The target was an antitoxin Xre/MbcA/ParS-like toxin-binding domain-containing protein from Gordonia.

Target sequence, possibly a single domain: MEGNSFQQAVTASPATMTFTIVDVLSIDTAAAAVGVSDPRTLRNWATGNQNLRQRALVRLTVVFQIVQELQSVLSDLQVRQWFTTINPTLNYRSVLRVLDEDPIEMTAPQLLRYATEFAAQVQAGTAAVRAGDQTIGR

Starting nanobody, numbered sequentially along the chain: DVQLVESGGGLVQPGGSLRLSCAASESIFGNSYMAWYRQGPGEQRELVAVIYKSGSTDYADSVKGRFTISRDNAKNMVYLLMSNLRPEDTAVYYCNRDEDGPWGQGTQVTVSS

A model of the two together, with the target as the first chain:
Amino acid sequence: MEGNSFQQAVTASPATMTFTIVDVLSIDTAAAAVGVSDPRTLRNWATGNQNLRQRALVRLTVVFQIVQELQSVLSDLQVRQWFTTINPTLNYRSVLRVLDEDPIEMTAPQLLRYATEFAAQVQAGTAAVRAGDQTIGR
Amino acid sequence: DVQLVESGGGLVQPGGSLRLSCAASESIFGNSYMAWYRQGPGEQRELVAVIYKSGSTDYADSVKGRFTISRDNAKNMVYLLMSNLRPEDTAVYYCNRDEDGPWGQGTQVTVSS
């Protein structure tokens, strides 16, 4: 299932991926998730006004896939909280922190799997369903 | 099943103004961003403006400062106010929430003297 989500994200344009995640996460959280310090850069990506470097495109694609997976079962606020909340499963880091600190090639499969499992647990009605297991979904 | 209807296009002289409208079905408009695209003769469709659920907006550089996108959530309407129009703005204009479709028929804007 992860391969199918990844393939869909690869076919979406960078602009579409960008304004999709901005709409769900808000501009500030989306900027943090993709690793840009100035939200104006993200706005330029969303409209095609500025090209992305390959490293940024990889990270954007991963974030987009996670958002697509989670929004099937979570509200926008809950998806945003999933990214921002400190998570014992991630060694007491938020997903945002993991995205900043760890190599994306190492973390992308793990984060996508975590998102998929989280969404499945929400669907089944068995999880304490916050981003990071603390603040959402009871 | 008609889900998107664009209107408000026409022939206008350079420097003129037009206001485009997009009526979207509730299922399309509801919980989503909306965007305007345009396609000139022989060109690929390009993004013009996006308006988010929050009401925030972003614009392509080519139209920034001249175009304003807005939405009316109660009526499921999206608008594009175009000012100071130029010949290069000539295109068929489309609204959508997904660049893969489905697309409406669009509305033609022609800017010529």

All structures and binding outcomes described here were computed, not measured.

The first candidate made two changes to the starting nanobody, Tyr59Trp in CDR2 and Glu99Arg in CDR3. Tyr59 had formed a backbone hydrogen bond with the target's Asn49, while Glu99 had hydrogen-bonded to the target's Ser13 and Thr16. The pair was expected to give a much weaker binder, so the starting design remained the reference. No reliable pose emerged, and the effects of the bulkier ring and the reversed charge could not be separated.

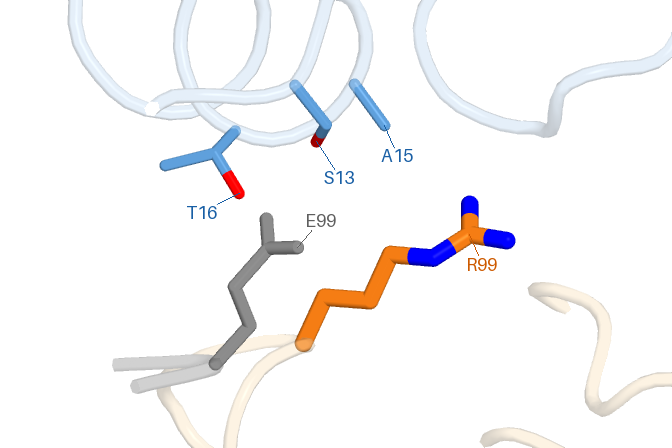
Glu99Arg near the target's Ser13, Ala15 and Thr16, with the old side chain gray, the new one orange and target residues blue. Here and below, any dashes link polar atoms that lie close in one sampled model; the text counts only contacts that most of the models share.

Glu99Lys came next, replacing only the side chain that bonded to the target's Ser13 and Thr16. This candidate was expected to be a weaker binder than the reference. Its placement on the target was uncertain, but chemistry suggested a reason: a carboxylate can accept hydrogen bonds from serine and threonine hydroxyls, whereas a charged lysine can only donate them.

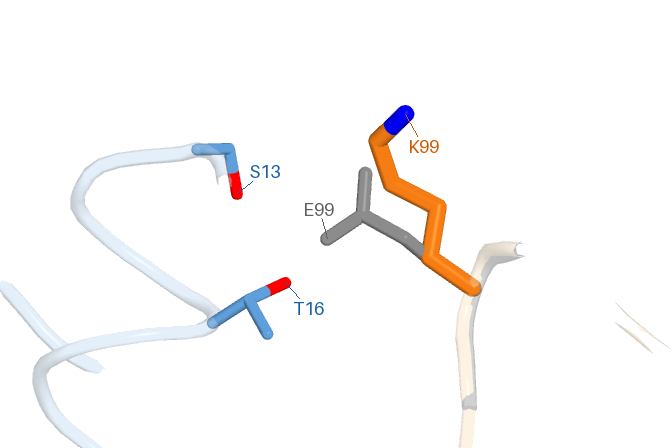
Glu99Lys beside the target's Ser13 and Thr16.

Another candidate combined Val50Ala with Tyr59Trp, both in CDR2. Val50 had rested against the target's Phe19, and Tyr59 had supplied the backbone bond to Asn49. A much weaker binder was expected, and the model found no dependable arrangement. Trimming valine may have removed hydrophobic contact with Phe19, although the tryptophan could equally have been responsible.

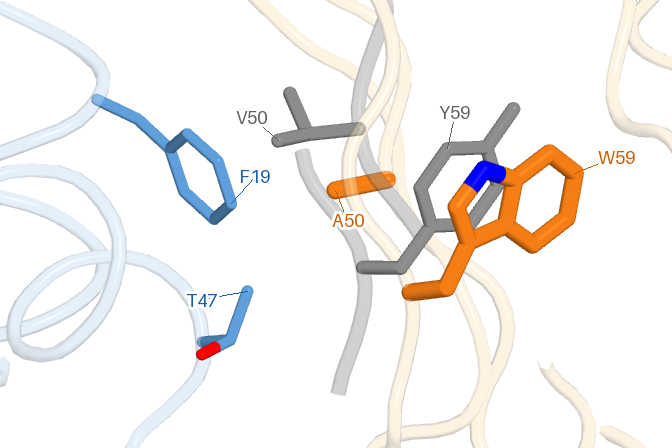
Tyr59Trp and Val50Ala with the target's Phe19 and Thr47.

Asp100Ser altered a CDR3 residue that had no persistent contact with the target. The result was expected to be a stronger binder and became the reference. Serine made no lasting contact either, so the contacts did not explain the gain. Removing a negative charge might have affected the loop's shape or local electrostatics.

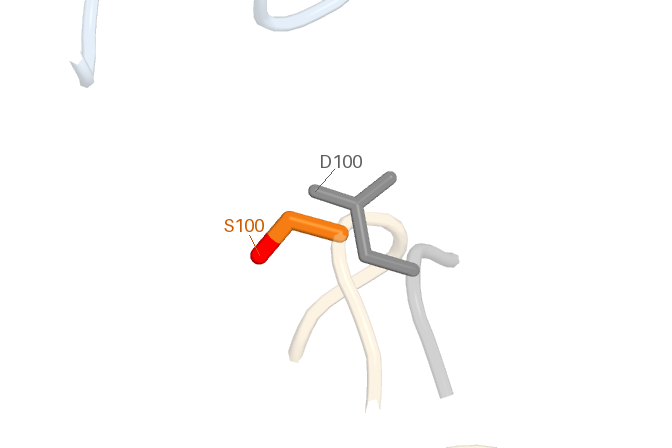
Asp100Ser, with no target residue close enough to be drawn.

With Ser100 carried forward, Glu99His was tried. In this reference, Glu99 had lain against the target's Thr16 and hydrogen-bonded to it and to Ser13, including the Ser13 backbone. The histidine version was expected to bind more weakly. Its ring touched the target's Ala12, Thr16, Phe64 and Gln68 and bonded to Gln68, while the nanobody's Tyr37 gained a hydrogen bond to Thr16. These additions apparently did not make up for the glutamate's bonds.

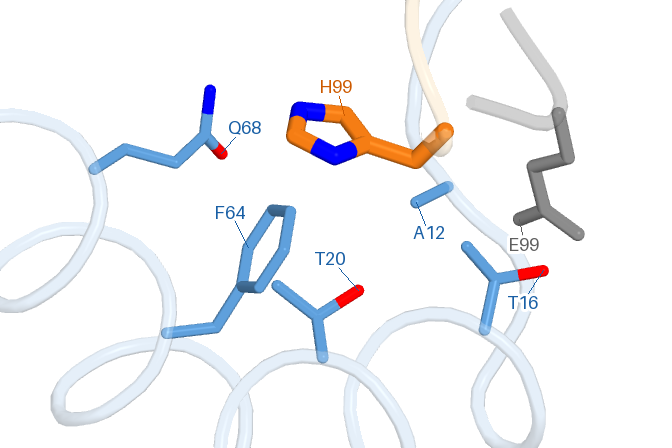
Glu99His among the target's Ala12, Thr16, Phe64 and Gln68, with the old binder laid onto the new pose.

The following candidate paired Tyr33Val in CDR1 with Ser54Asn in CDR2. Tyr33 had contacted the target's Phe19, Thr20 and Asp23, with a hydrogen bond to Thr20 and a backbone bond to Asp23. Ser54 had no consistent partner. Together the changes were expected to make a much stronger binder, and both joined Ser100 in the new reference.

Val33 kept the packing with Phe19 and Asp23 and the backbone bond, but gave up Thr20. Asn54 stayed clear of the target, and the nanobody's Glu99 lost its packing against Thr16. A compact hydrophobic side chain may have fitted this helical surface more comfortably than a ring, though neither change was tested alone.

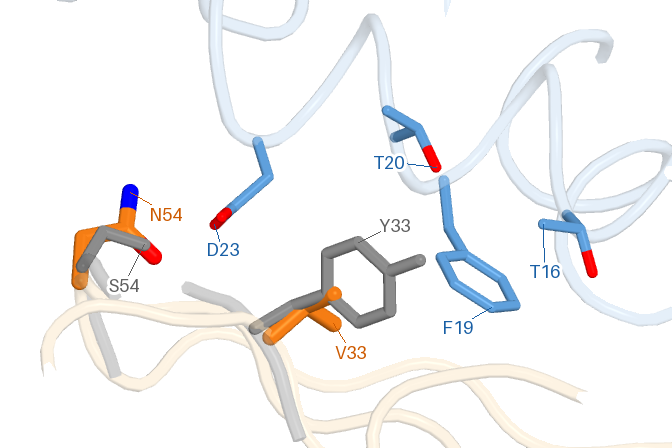
Tyr33Val and Ser54Asn with the target's Thr16, Phe19, Thr20 and Asp23.

Ser32Arg in CDR1 was then combined with Lys53Asp in CDR2. Ser32 had only grazed the target's Asp23. Lys53 had packed against Asp23, made a backbone bond to it, and formed salt bridges with both Asp23 and Asp76. The expectation was a far weaker binder, for which no convincing pose was found. Putting a negative charge beside the target's aspartates plausibly turned attraction into repulsion, but the arginine may also have contributed.

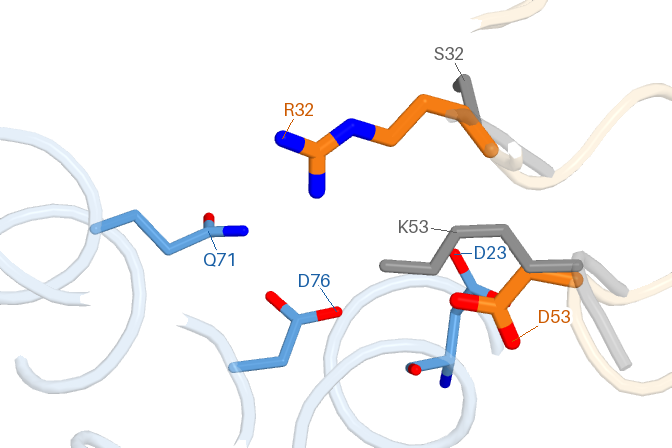
Lys53Asp and Ser32Arg near the target's Asp23, Gln71 and Asp76, with the variant laid onto the earlier design's pose.

Val33Trp and Asp58Phe introduced aromatic rings into CDR1 and CDR2. Val33 had sat against the target's Phe19 and Asp23, and Asp58 had formed a salt bridge with the target's Arg43. This candidate was expected to be a much weaker binder.

Trp33 added contact with Thr16 and a hydrogen bond to Thr20, while Phe58 touched Phe19, Arg43 and Thr47 with no salt bridge. The pose shifted: the nanobody's Leu47 left the target's Thr47, and its Tyr59 and Asp61 lost their backbone bonds to Asn49. The added bulk may have bought local packing at the expense of the overall fit.

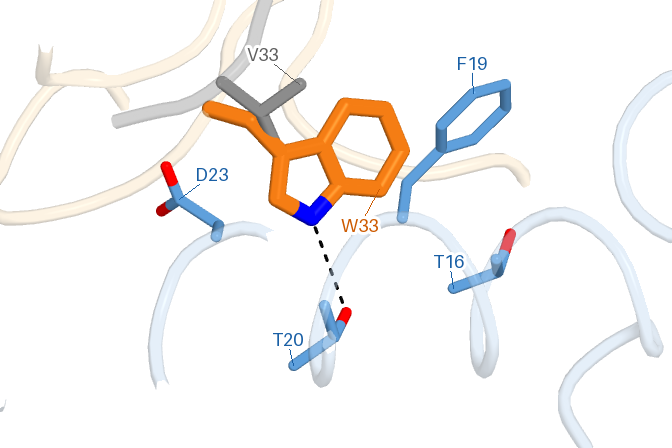
Val33Trp against the target's Thr16, Phe19, Thr20 and Asp23.

In the next candidate, CDR2 received Val50His and Tyr52Arg. Both original residues had contacted the target's Phe19, and Tyr52 had also covered Val22 and Asp23. Binding was expected to be much weaker than in the reference, and the complex could not be modelled with confidence. Polar or charged groups probably suited the hydrophobic Phe19 and Val22 poorly, though the loss could not be assigned to either change.

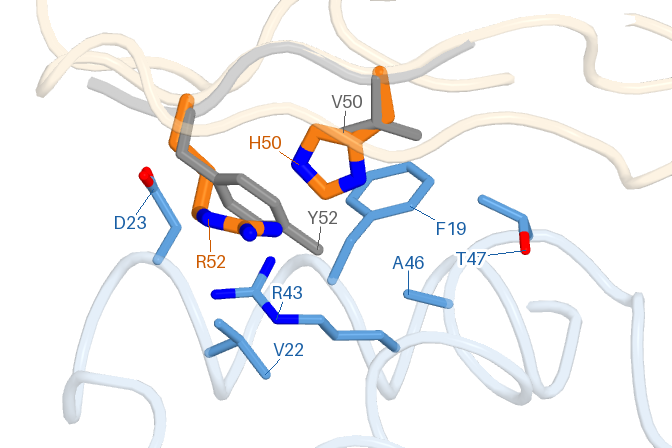
Tyr52Arg and Val50His near the target's Phe19, Val22, Asp23 and Thr47, with the variant laid onto the earlier design's pose.

Tyr59Phe was tested alongside Arg97Ile in CDR3. In the reference, Tyr59 had made backbone bonds with the target's Thr47 and Asn49, while Arg97 had merely brushed Phe19. The combination was expected to be a far weaker binder. It had no trustworthy pose, and the old contacts offered little explanation, since phenylalanine can make the same backbone bonds. The tyrosine hydroxyl or the arginine may have helped shape the nanobody itself.

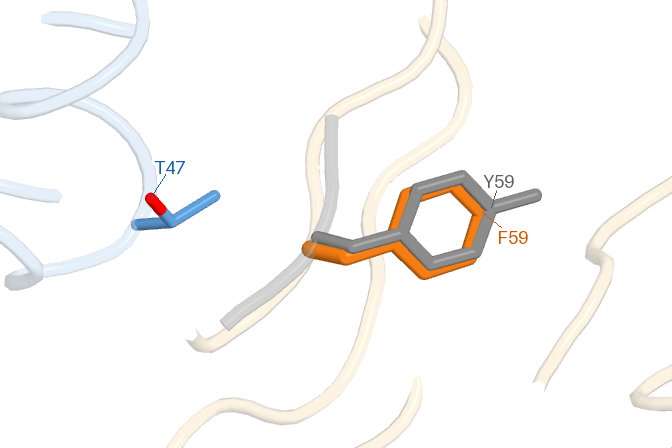
Tyr59Phe beside the target's Thr47, with the variant laid onto the earlier design's pose.

Ser32Asn and Asp58Thr replaced, respectively, a residue at the fringe of the target's Asp23 and the salt-bridge partner of its Arg43. A much weaker binder was expected. Asn32 only skimmed Asp23 and Gln71, and Thr58 touched Thr47 instead of Arg43. Elsewhere, the nanobody's Ala35 reached Phe19, its Tyr37 bonded to Thr16, and its Glu99 packed against Thr16. Losing aspartate's particular fit with Arg43 was a plausible cause, although Asn32 could not be excluded.

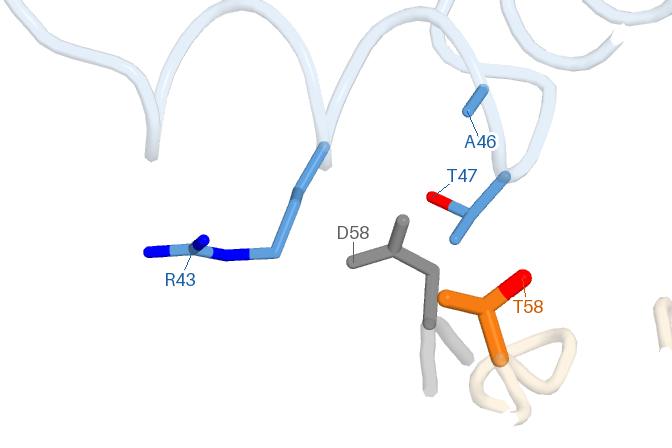
Asp58Thr near the target's Arg43, Ala46 and Thr47.

Glu99Asn shortened and neutralized a side chain that, in this reference, had packed against the target's Ser13 and hydrogen-bonded to Ser13 and Thr16. On its own, the change was expected to give a much weaker binder. Asn99 touched Thr16 without those hydrogen bonds, and the nanobody's Ala35 gained contact with Phe19. Together with the lysine and histidine results, this suggested that the site favored glutamate's reach and carboxylate over polarity in general.

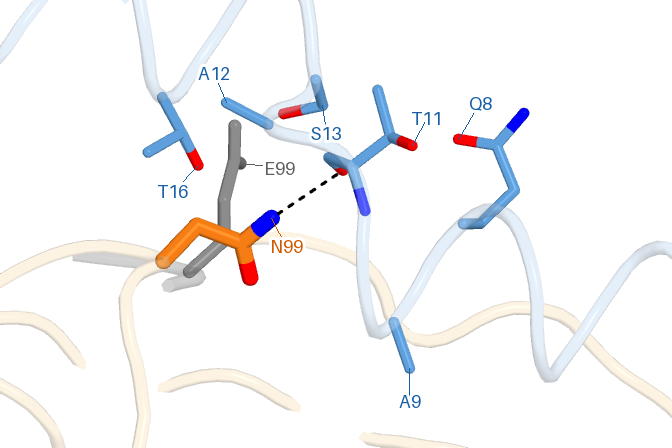
Glu99Asn near the target's Ala12, Ser13 and Thr16, with the old binder laid onto the new pose.

Asp58Glu lengthened the side chain paired with the target's Arg43 by one methylene while preserving its charge. The candidate was expected to be a far weaker binder. Glu58 retained the salt bridge and added contact with Thr47, and the nanobody's Glu99 packed against Thr16, so the contacts alone did not account for the drop. Charge was evidently not enough, and aspartate's shorter length may have set a better spacing.

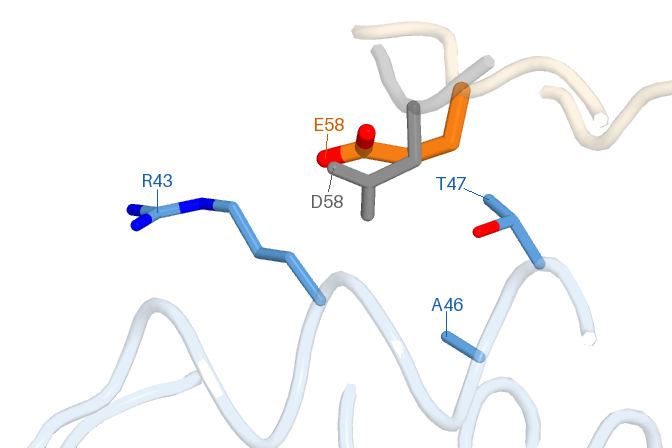
Asp58Glu with the target's Arg43, Ala46 and Thr47.

Val33Trp was also tried with Tyr59His. Val33 had contacted the target's Phe19 and Asp23, and Tyr59 had made backbone bonds with Thr47 and Asn49. Compared with the reference, a much weaker binder was expected. Trp33 again reached Thr16 and bonded to Thr20, while His59 kept the bond to Asn49 but lost the one to Thr47. Crowding at position 33, a loosened hold at position 59, or both could have been the cause.

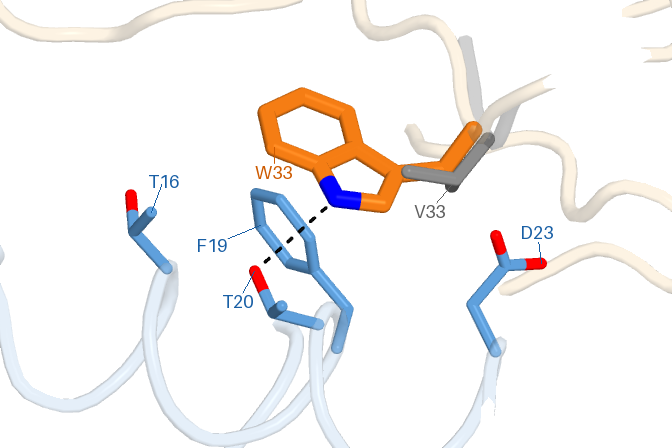
Val33Trp with the target's Thr16, Phe19, Thr20 and Asp23.

Val33His changed only the residue that lay against the target's Phe19 and Asp23 and made a backbone bond to Asp23. It was expected to be a much weaker binder. His33 preserved those interactions, touched Thr20 and added a hydrogen bond to Asp23. Because the change stood alone, it supported the inference that this position favored a compact nonpolar side chain, even when a ring offered more contacts.

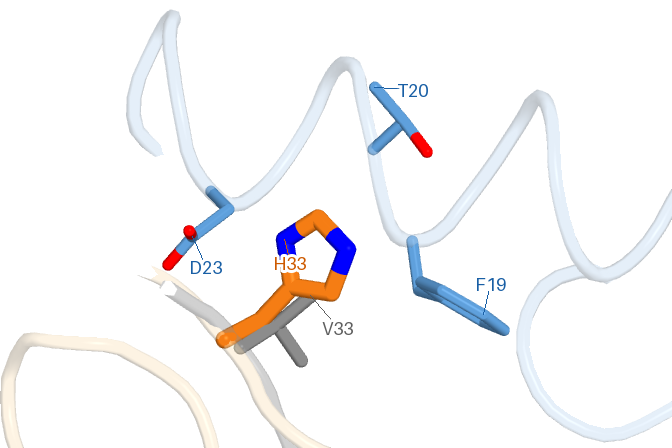
Val33His against the target's Phe19, Thr20 and Asp23.

The best design overall carried Tyr33Val, Ser54Asn and Asp100Ser. It had a confidently modelled interface and was expected to be a much stronger binder than the starting nanobody.

Final sequence: DVQLVESGGGLVQPGGSLRLSCAASESIFGNSVMAWYRQGPGEQRELVAVIYKNGSTDYADSVKGRFTISRDNAKNMVYLLMSNLRPEDTAVYYCNRDESGPWGQGTQVTVSS

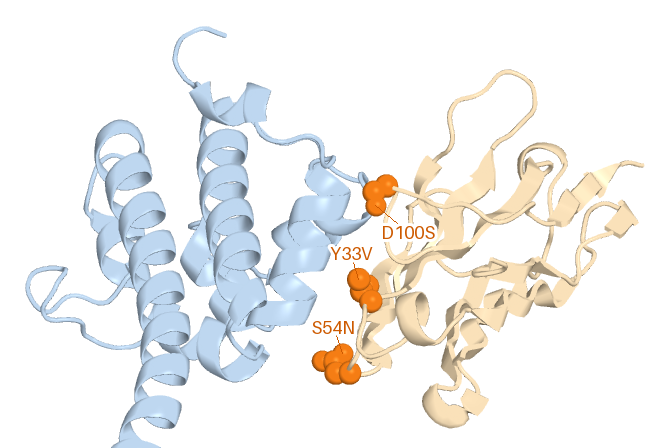
The whole final complex, with the target pale blue, the binder pale orange and side chains that differ from the start shown as orange spheres.

For this target, the predictions favored hydrophobic cover over the helical Phe19, supplied by the nanobody's Val33, Leu47, Val50 and Tyr52, with further contact from Asp98. Around that center they favored well-matched polar partners: a positive Lys53 for the target's Asp23 and Asp76, a short acidic Asp58 for Arg43, and the longer acidic Glu99 for Ser13 and Thr16. The nanobody's Tyr59 and Asp61 held the target's Asn49 loop through backbone bonds. Ser100 was favored over aspartate despite making no steady contact, and Asn54 was retained without separate evidence of benefit.

The predictions argued most directly against replacing Glu99, lengthening Asp58 or putting histidine at position 33. Tryptophan at 33, an acid at 53 and substitutions at 50, 52 or 59 also appeared only in candidates predicted to be weaker, though always alongside another change. Across these models, side chains of fitting size and charge were favored over ones that simply touched more of the target.